User: The target is a vWA domain-containing protein from Vulcanisaeta, possibly a single domain of it.

Target sequence: MLTRSRSNSKHVICVTDGRTVNSSMCIKEAVKLRRSGTTISTIAIGENSDDELLMRLSKIGGGLFIKISSIHDLGKALIMDKLHSI

Starting nanobody, numbered sequentially like the target: QVQLVESGGGLVQAGGSLRLSCAASGRTSSINQYGWFRQAPGKERESVAAILWSSGLTHYADSVKGRFTISRDNSKNTVYLQMNSLKPEDTAVYYCAASRIYVFPNTSGMDYWGQGTQVTVSS

The predicted pose of the binder on its target:
Amino acid sequence: MLTRSRSNSKHVICVTDGRTVNSSMCIKEAVKLRRSGTTISTIAIGENSDDELLMRLSKIGGGLFIKISSIHDLGKALIMDKLHSI
Amino acid sequence: QVQLVESGGGLVQAGGSLRLSCAASGRTSSINQYGWFRQAPGKERESVAAILWSSGLTHYADSVKGRFTISRDNSKNTVYLQMNSLKPEDTAVYYCAASRIYVFPNTSGMDYWGQGTQVTVSS
């Protein structure tokens, strides 16, 4: 489940605190994005996120998987993701 | 405030094994990531292995896959690195590190570091 996305020059950051009912569709969309030149990072928040799916999506997308316990760390996670692209 | 103390380093023959331990103490409840890093003389510190504390998901550097295993003991707040089939190029100071944030595939932004433990692999 993607609750929020940001795109800038073909980099998408998917942030979620939950699980999806259709993981195969998420994987298919990640593959399509990557084939079009888009990189994908994922950020999992809290104990209810689907960390294995999100890690797999980031692998497909060539970006980072980042896990945080609380939304209070989201700013730091976004900075870490931005610094990785340099 | 988290303290990390490594132990288990030493001198070992090529092909041998060692098990490193990292005891964590202090305010560990906010830690999501533990990792092992190493630094050989004249080289930059590199990530070796990392573990997501809550789920046990792991990540390894390509150079150690199949030979090293990171694991945890929740009851002791301790992280281990089992090192098998050791090679002279594994010689380094090994550091335990911890972070509030888990990052894959590159491990960066670690908040806490141990003092390091020397591993020397002789041929």

Model: All structures and binding outcomes here are computed predictions, not measurements.

User: Is binding lower or higher after L52F/I101P/N106L?

Model: Far lower, as predicted. Originally, CDR2's Leu52 rests against target Asp51 and Lys67. In CDR3, Ile101 meets target Ile68, Lys76 and Met80, and Asn106 hydrogen-bonds to target His84. The variant cannot be placed reliably. Proline may distort CDR3, but no mutation is isolated.

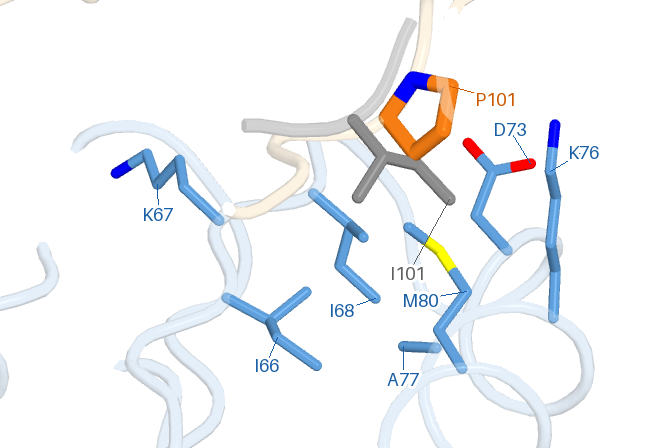
I101P overlaid on the earlier pose, with the old side chain gray, the new orange, and target residues including Ile68 and Met80 blue. Each close-up shows one of several predicted models, with close polar atoms joined by dashes; the text follows the consensus of the predictions, so the two can differ.

User: Give a verdict on F104Y/D111E: tighter, looser or the same?

Model: Predicted tighter, so this becomes the baseline. Both CDR3 positions keep their contacts: Tyr104 lies against target Met55, Lys59 and Phe65, and Glu111 forms a salt bridge with target Lys76. Glutamate's longer reach may help, as may the added hydroxyl.

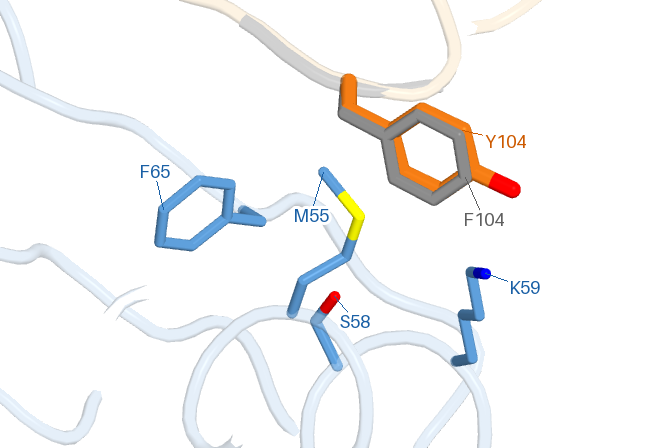
F104Y beside target Met55, Lys59 and Phe65.

User: Does L57M/R100W outperform the baseline?

Model: No, it is predicted to underperform. CDR2's Met57 keeps leucine's contacts with target Asp51, Glu52 and Met55. CDR3's Trp100 touches target Asp73 and Lys76 but gives up arginine's salt bridge to Asp73, a plausible cost. Binder Val103 also loses target Met80.

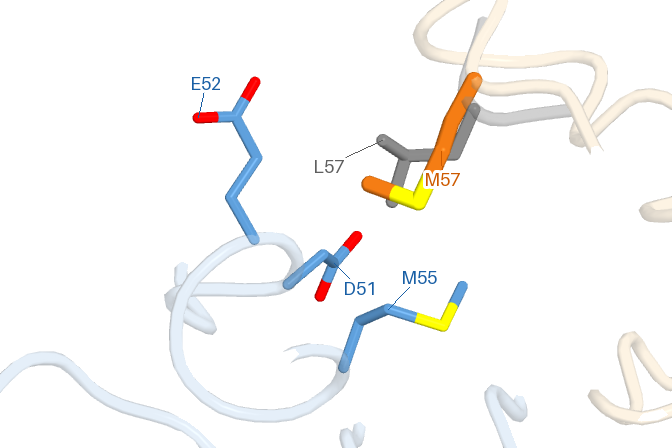
L57M beside target Asp51, Glu52 and Met55.

User: Does L57M/I101V lower or raise binding?

Model: Neither; predicted binding is essentially unchanged, and the baseline stays. Binder Met57 trades target Glu52 for Phe65. The smaller Val101 keeps target Ile68 and Lys76 but loses Met80, apparently a tolerable trim.

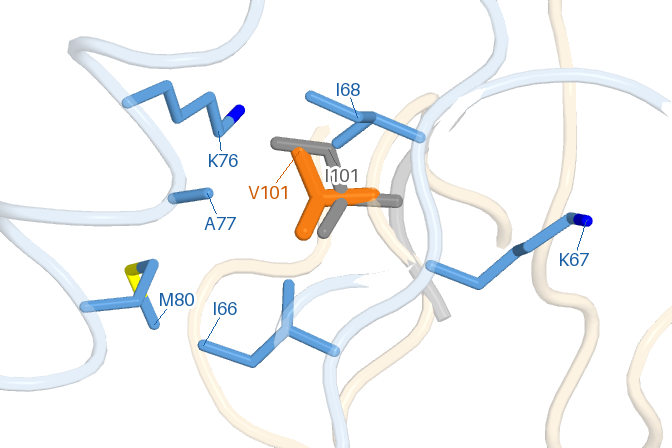
I101V beside target Ile68, Lys76 and Met80.

User: Is Y104D/E111M tighter, looser or the same?

Model: Much looser in the prediction. Binder Asp104 gains a salt bridge to target Lys59 but loses Met55, while Met111 cannot pair with the charge of target Lys76. The new bridge seems a poor substitute for the ring and the old bridge together.

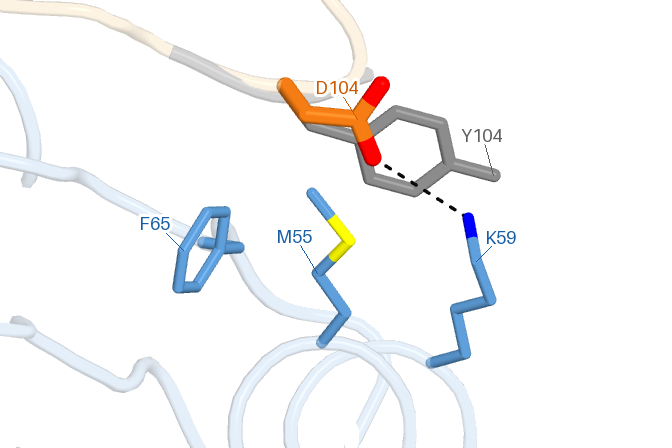
Y104D beside target Met55, Lys59 and Phe65.

User: Does V103R/N106Q/S108Y, all in CDR3, beat the baseline?

Model: No, its computed binding is weaker. Binder Val103 contacts target Leu64, Ile66 and Met80, a nonpolar patch that probably suits arginine poorly; Arg103 keeps only Leu64. Binder position 106 stays peripheral, and Tyr108 loses serine's hydrogen bond to target His84.

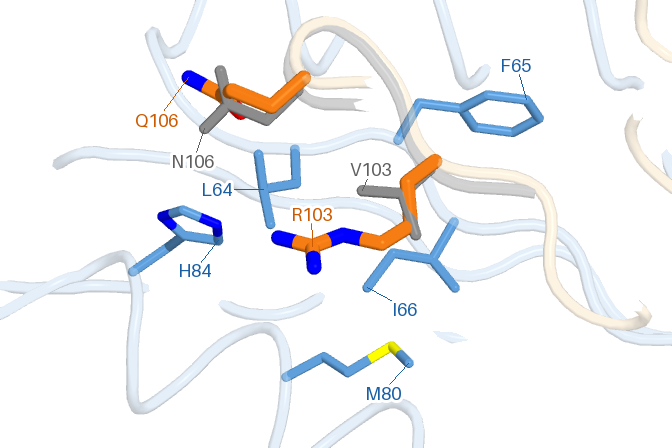
V103R/N106Q with target Leu64, Ile66, Met80 and His84.

User: Is binding lower or higher after S54A/E111G?

Model: Predicted lower. CDR2's Ser54 only grazes target Asp51 and Lys67, so alanine has little contact to lose. Gly111 removes the salt bridge to target Lys76, the likelier cause.

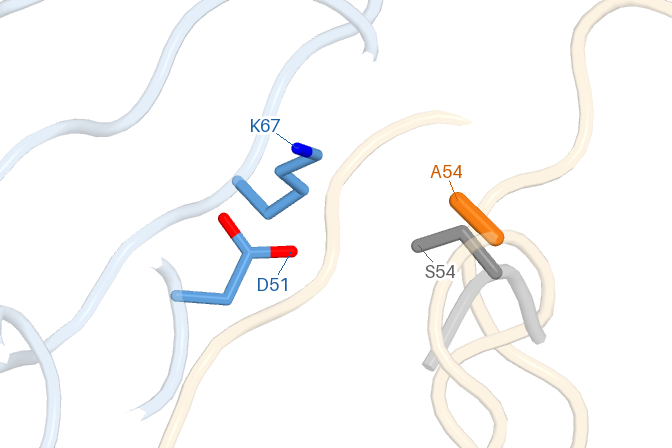
S54A with target Asp51 and Lys67.

User: What is the verdict on N32V/S54N/N106Q?

Model: About the same predicted binding, so none is kept. CDR1's Val32 replaces a hydrogen bond to target Ser69 with packing along Lys67, Ile68 and Ser69. Binder Asn54 stays marginal, and Gln106 settles against target Leu64 and His84. The added contact brings no clear benefit.

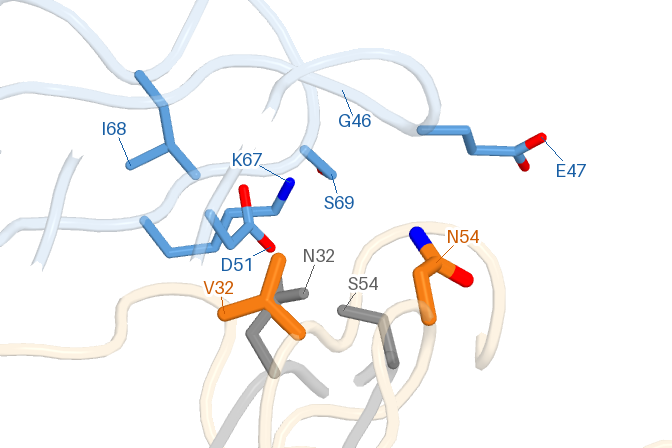
N32V/S54N with target Gly46, Glu47, Lys67, Ile68 and Ser69.

User: Does I101T/E111Q outperform the baseline?

Model: No, it is predicted to fall far short, with no dependable placement. Threonine brings polarity where binder Ile101 meets target Ile68 and Met80, and glutamine removes the charge paired with target Lys76. Either could contribute.

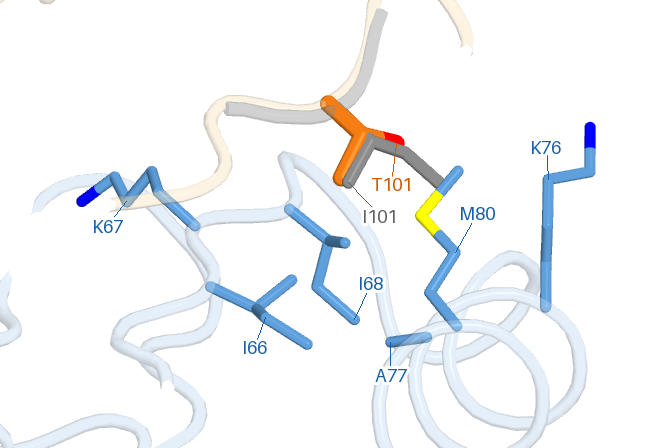
I101T with target Ile68, Lys76 and Met80.

User: Does L52V/R100S lower or raise binding?

Model: It lowers predicted binding sharply. Both replacements seem too short: binder Val52 loses target Asp51 and only skims Lys67, while Ser100 forfeits the salt bridge to target Asp73. Binder Asn32 also loses its hydrogen bond to target Ser69.

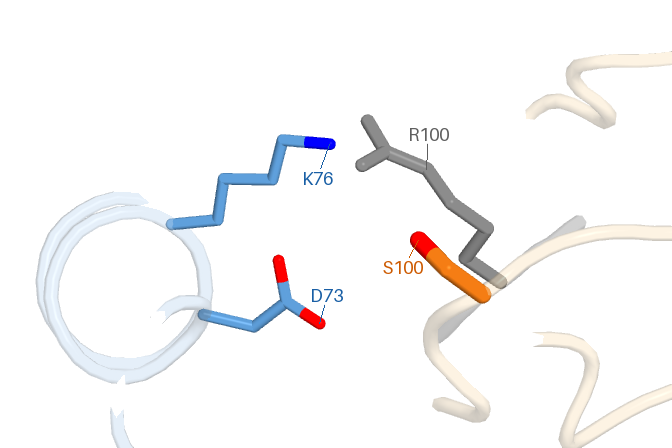
R100S with target Asp73 and Lys76.

User: Tighter, looser or the same for Y102F/Y104R/N106T?

Model: Far looser, as modelled. CDR3's Phe102 keeps the backbone hydrogen bond to target Lys67 but loses Met55. Binder Arg104 abandons the ring's site and its backbone bond to target Phe65, perhaps repelled by target Lys59. Binder position 106 remains peripheral.

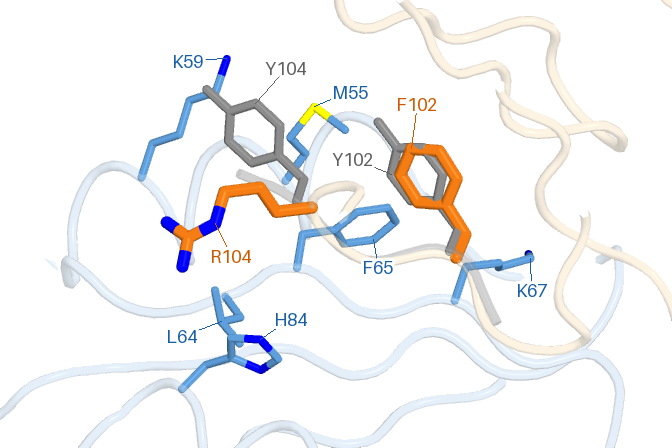
Y102F/Y104R with target Met55, Lys59, Phe65 and Lys67.

User: Does L57H/I101Q/Y104G beat the baseline?

Model: No, predicted binding is far weaker, and the pose is uncertain. Polar residues replace binder Leu57 and Ile101, and glycine removes the ring facing target Met55 and Phe65, probably stripping away too much hydrophobic surface.

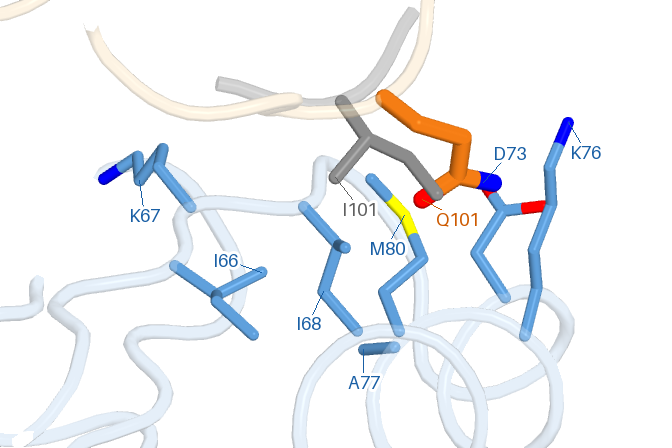
I101Q overlaid on the earlier pose, with target Ile68, Lys76 and Met80.

User: Is binding lower or higher after Y102D/Y104N?

Model: Much lower by prediction, with no trustworthy pose. In the baseline, these tyrosines pair backbone to backbone with the target strand at Lys67 and Phe65. Small polar replacements probably lack the packing that supports this pairing.

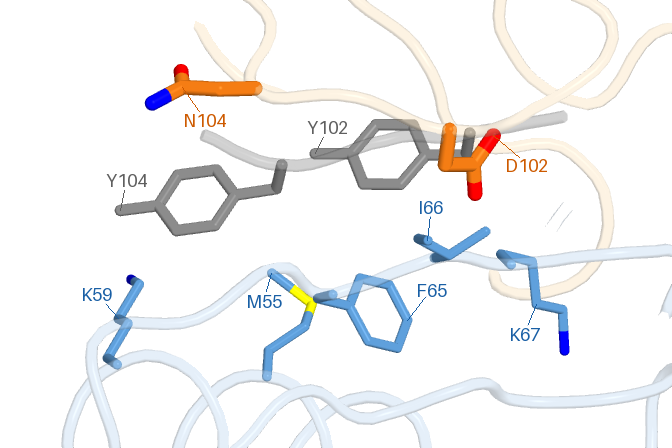
Y102D/Y104N with target Met55, Phe65 and Lys67.

User: What is the verdict on S54A/Y104E/N106R?

Model: Predicted far looser. Binder Ala54 has no stable contact, and Arg106 leans on target His84. Binder Glu104 retains target Phe65, including the backbone bond, but loses Met55 and Lys59, suggesting that backbone pairing is not enough.

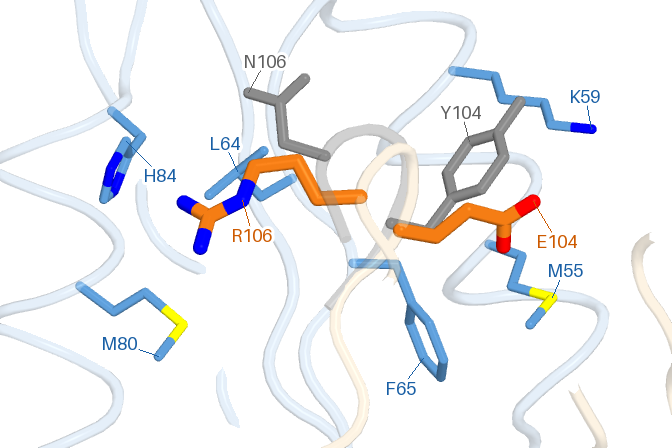
Y104E/N106R with target Met55, Lys59, Phe65 and His84.

User: Does N32E/L57M/I101V outperform the baseline?

Model: Yes, it is predicted to, and all three carry forward. L57M/I101V alone is neutral, which points to N32E. Binder Glu32 exchanges a hydrogen bond to target Ser69 for packing along Lys67, Ile68 and Ser69. Valine makes those contacts too, so they don't explain the gain. Negative charge near target Lys67 may help, though no salt bridge appears.

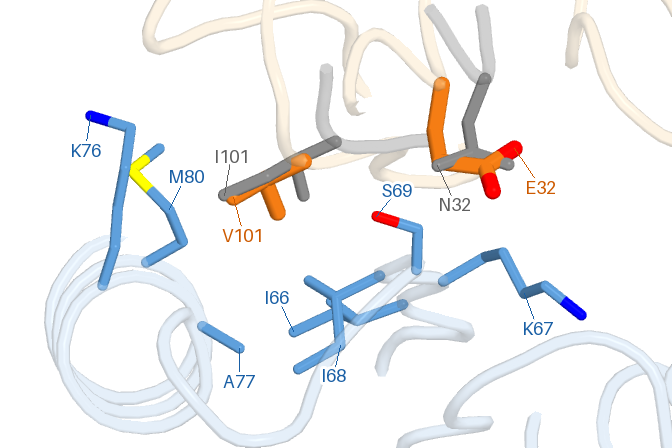
N32E/I101V with target Lys67, Ile68, Ser69 and Lys76.

User: Does S54T/R100W lower or raise binding?

Model: Neither in the prediction, so the baseline stands. Binder Thr54 adds hydrogen bonds to target Lys67 and the Gly46 backbone. Binder Trp100 spreads over target Ile68, Asp73, Lys76 and Met80, but the salt bridge disappears and binder Val101 loses target Lys76 and Ala77. Gains and losses may cancel.

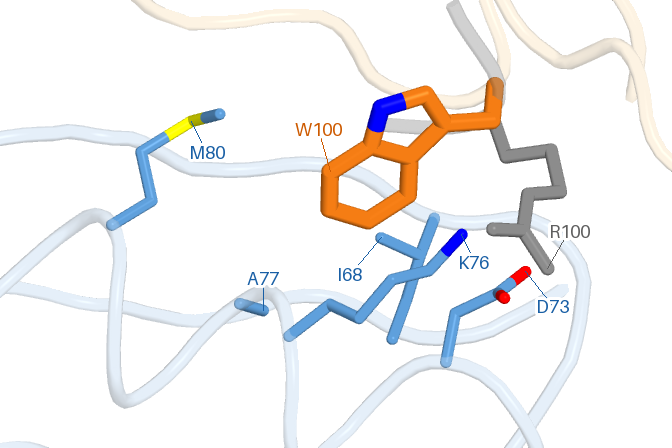
R100W with target Ile68, Asp73, Lys76 and Met80.

User: Is S54T/R100W/E111D tighter, looser or the same?

Model: Predicted looser. Only E111D separates this from the previous variant. Binder Glu111 reaches target Lys76, whereas the shorter aspartate makes no lasting contact, so length appears to matter in this setting.

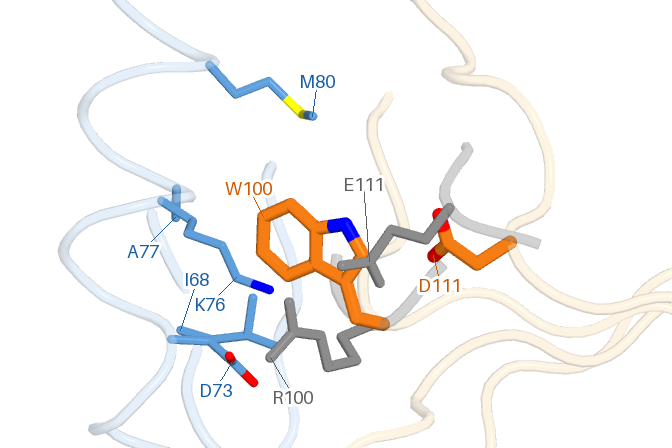
R100W/E111D with target Asp73, Lys76 and Met80.

User: Does S30N/Y104F/S108A outperform the baseline?

Model: Yes, predicted binding improves, and all three are kept. CDR1's Asn30 hydrogen-bonds to target Ser69, which serine only brushes. Binder Phe104 preserves tyrosine's contacts, suggesting the hydroxyl is dispensable, and Ala108 rests against target His84 instead of hydrogen-bonding to it. No single mutation can take the credit.

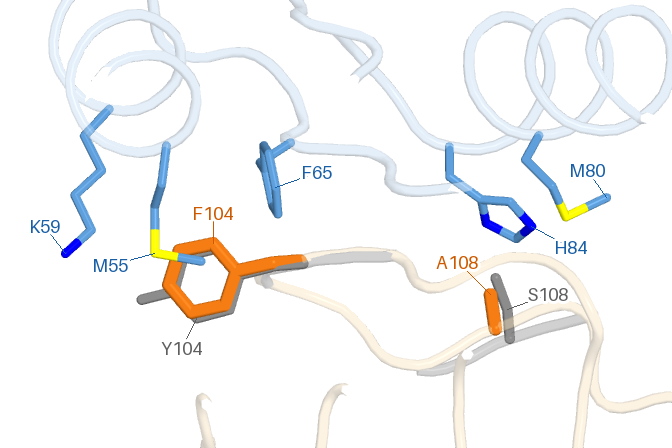
Y104F/S108A with target Met55, Lys59, Phe65 and His84.

User: Which design is best overall, and what does this target want?

Model: That last variant, which is predicted to bind far better than the start. It carries S30N/N32E/L57M/I101V/S108A/D111E.

Final sequence: QVQLVESGGGLVQAGGSLRLSCAASGRTSNIEQYGWFRQAPGKERESVAAILWSSGMTHYADSVKGRFTISRDNSKNTVYLQMNSLKPEDTAVYYCAASRVYVFPNTAGMEYWGQGTQVTVSS

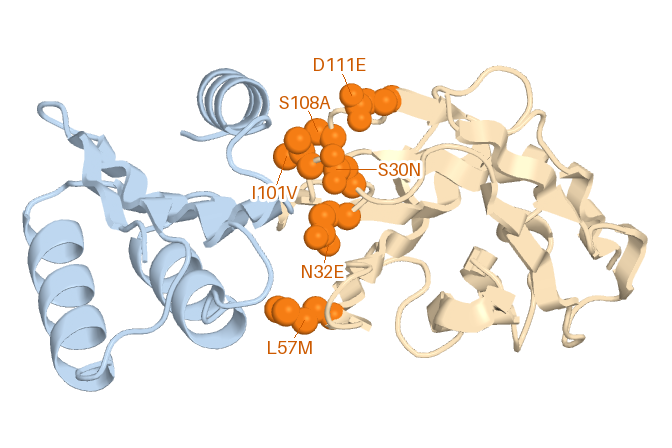
The final complex, with the target pale blue, the binder pale orange and side chains that differ from the start as orange spheres.

The predictions favor a CDR3 that pairs its backbone with the target strand at Phe65 and Lys67. They prefer aromatic rings at binder positions 102 and 104, with either phenylalanine or tyrosine at 104, and branched hydrophobic residues at 101 and 103, facing target Ile68 and Met80.

Around that core, they favor binder Arg100 opposite target Asp73 and binder Glu111 reaching target Lys76; tryptophan at 100 breaks even only in a variant that also has Thr54. Binder Glu32 appears helpful beside the target strand. The best design also sets its Asn30, Leu52, Met57 and Ala108 against target Ser69, Lys67, Met55 and His84, respectively, though their separate contributions are unresolved.

The predictions disfavor variants with proline or polar residues at binder position 101, arginine at 103, no ring at 102 or 104, or a shorter or uncharged residue at 111. Most of these mutations come in combination, so the individual preferences remain inferences.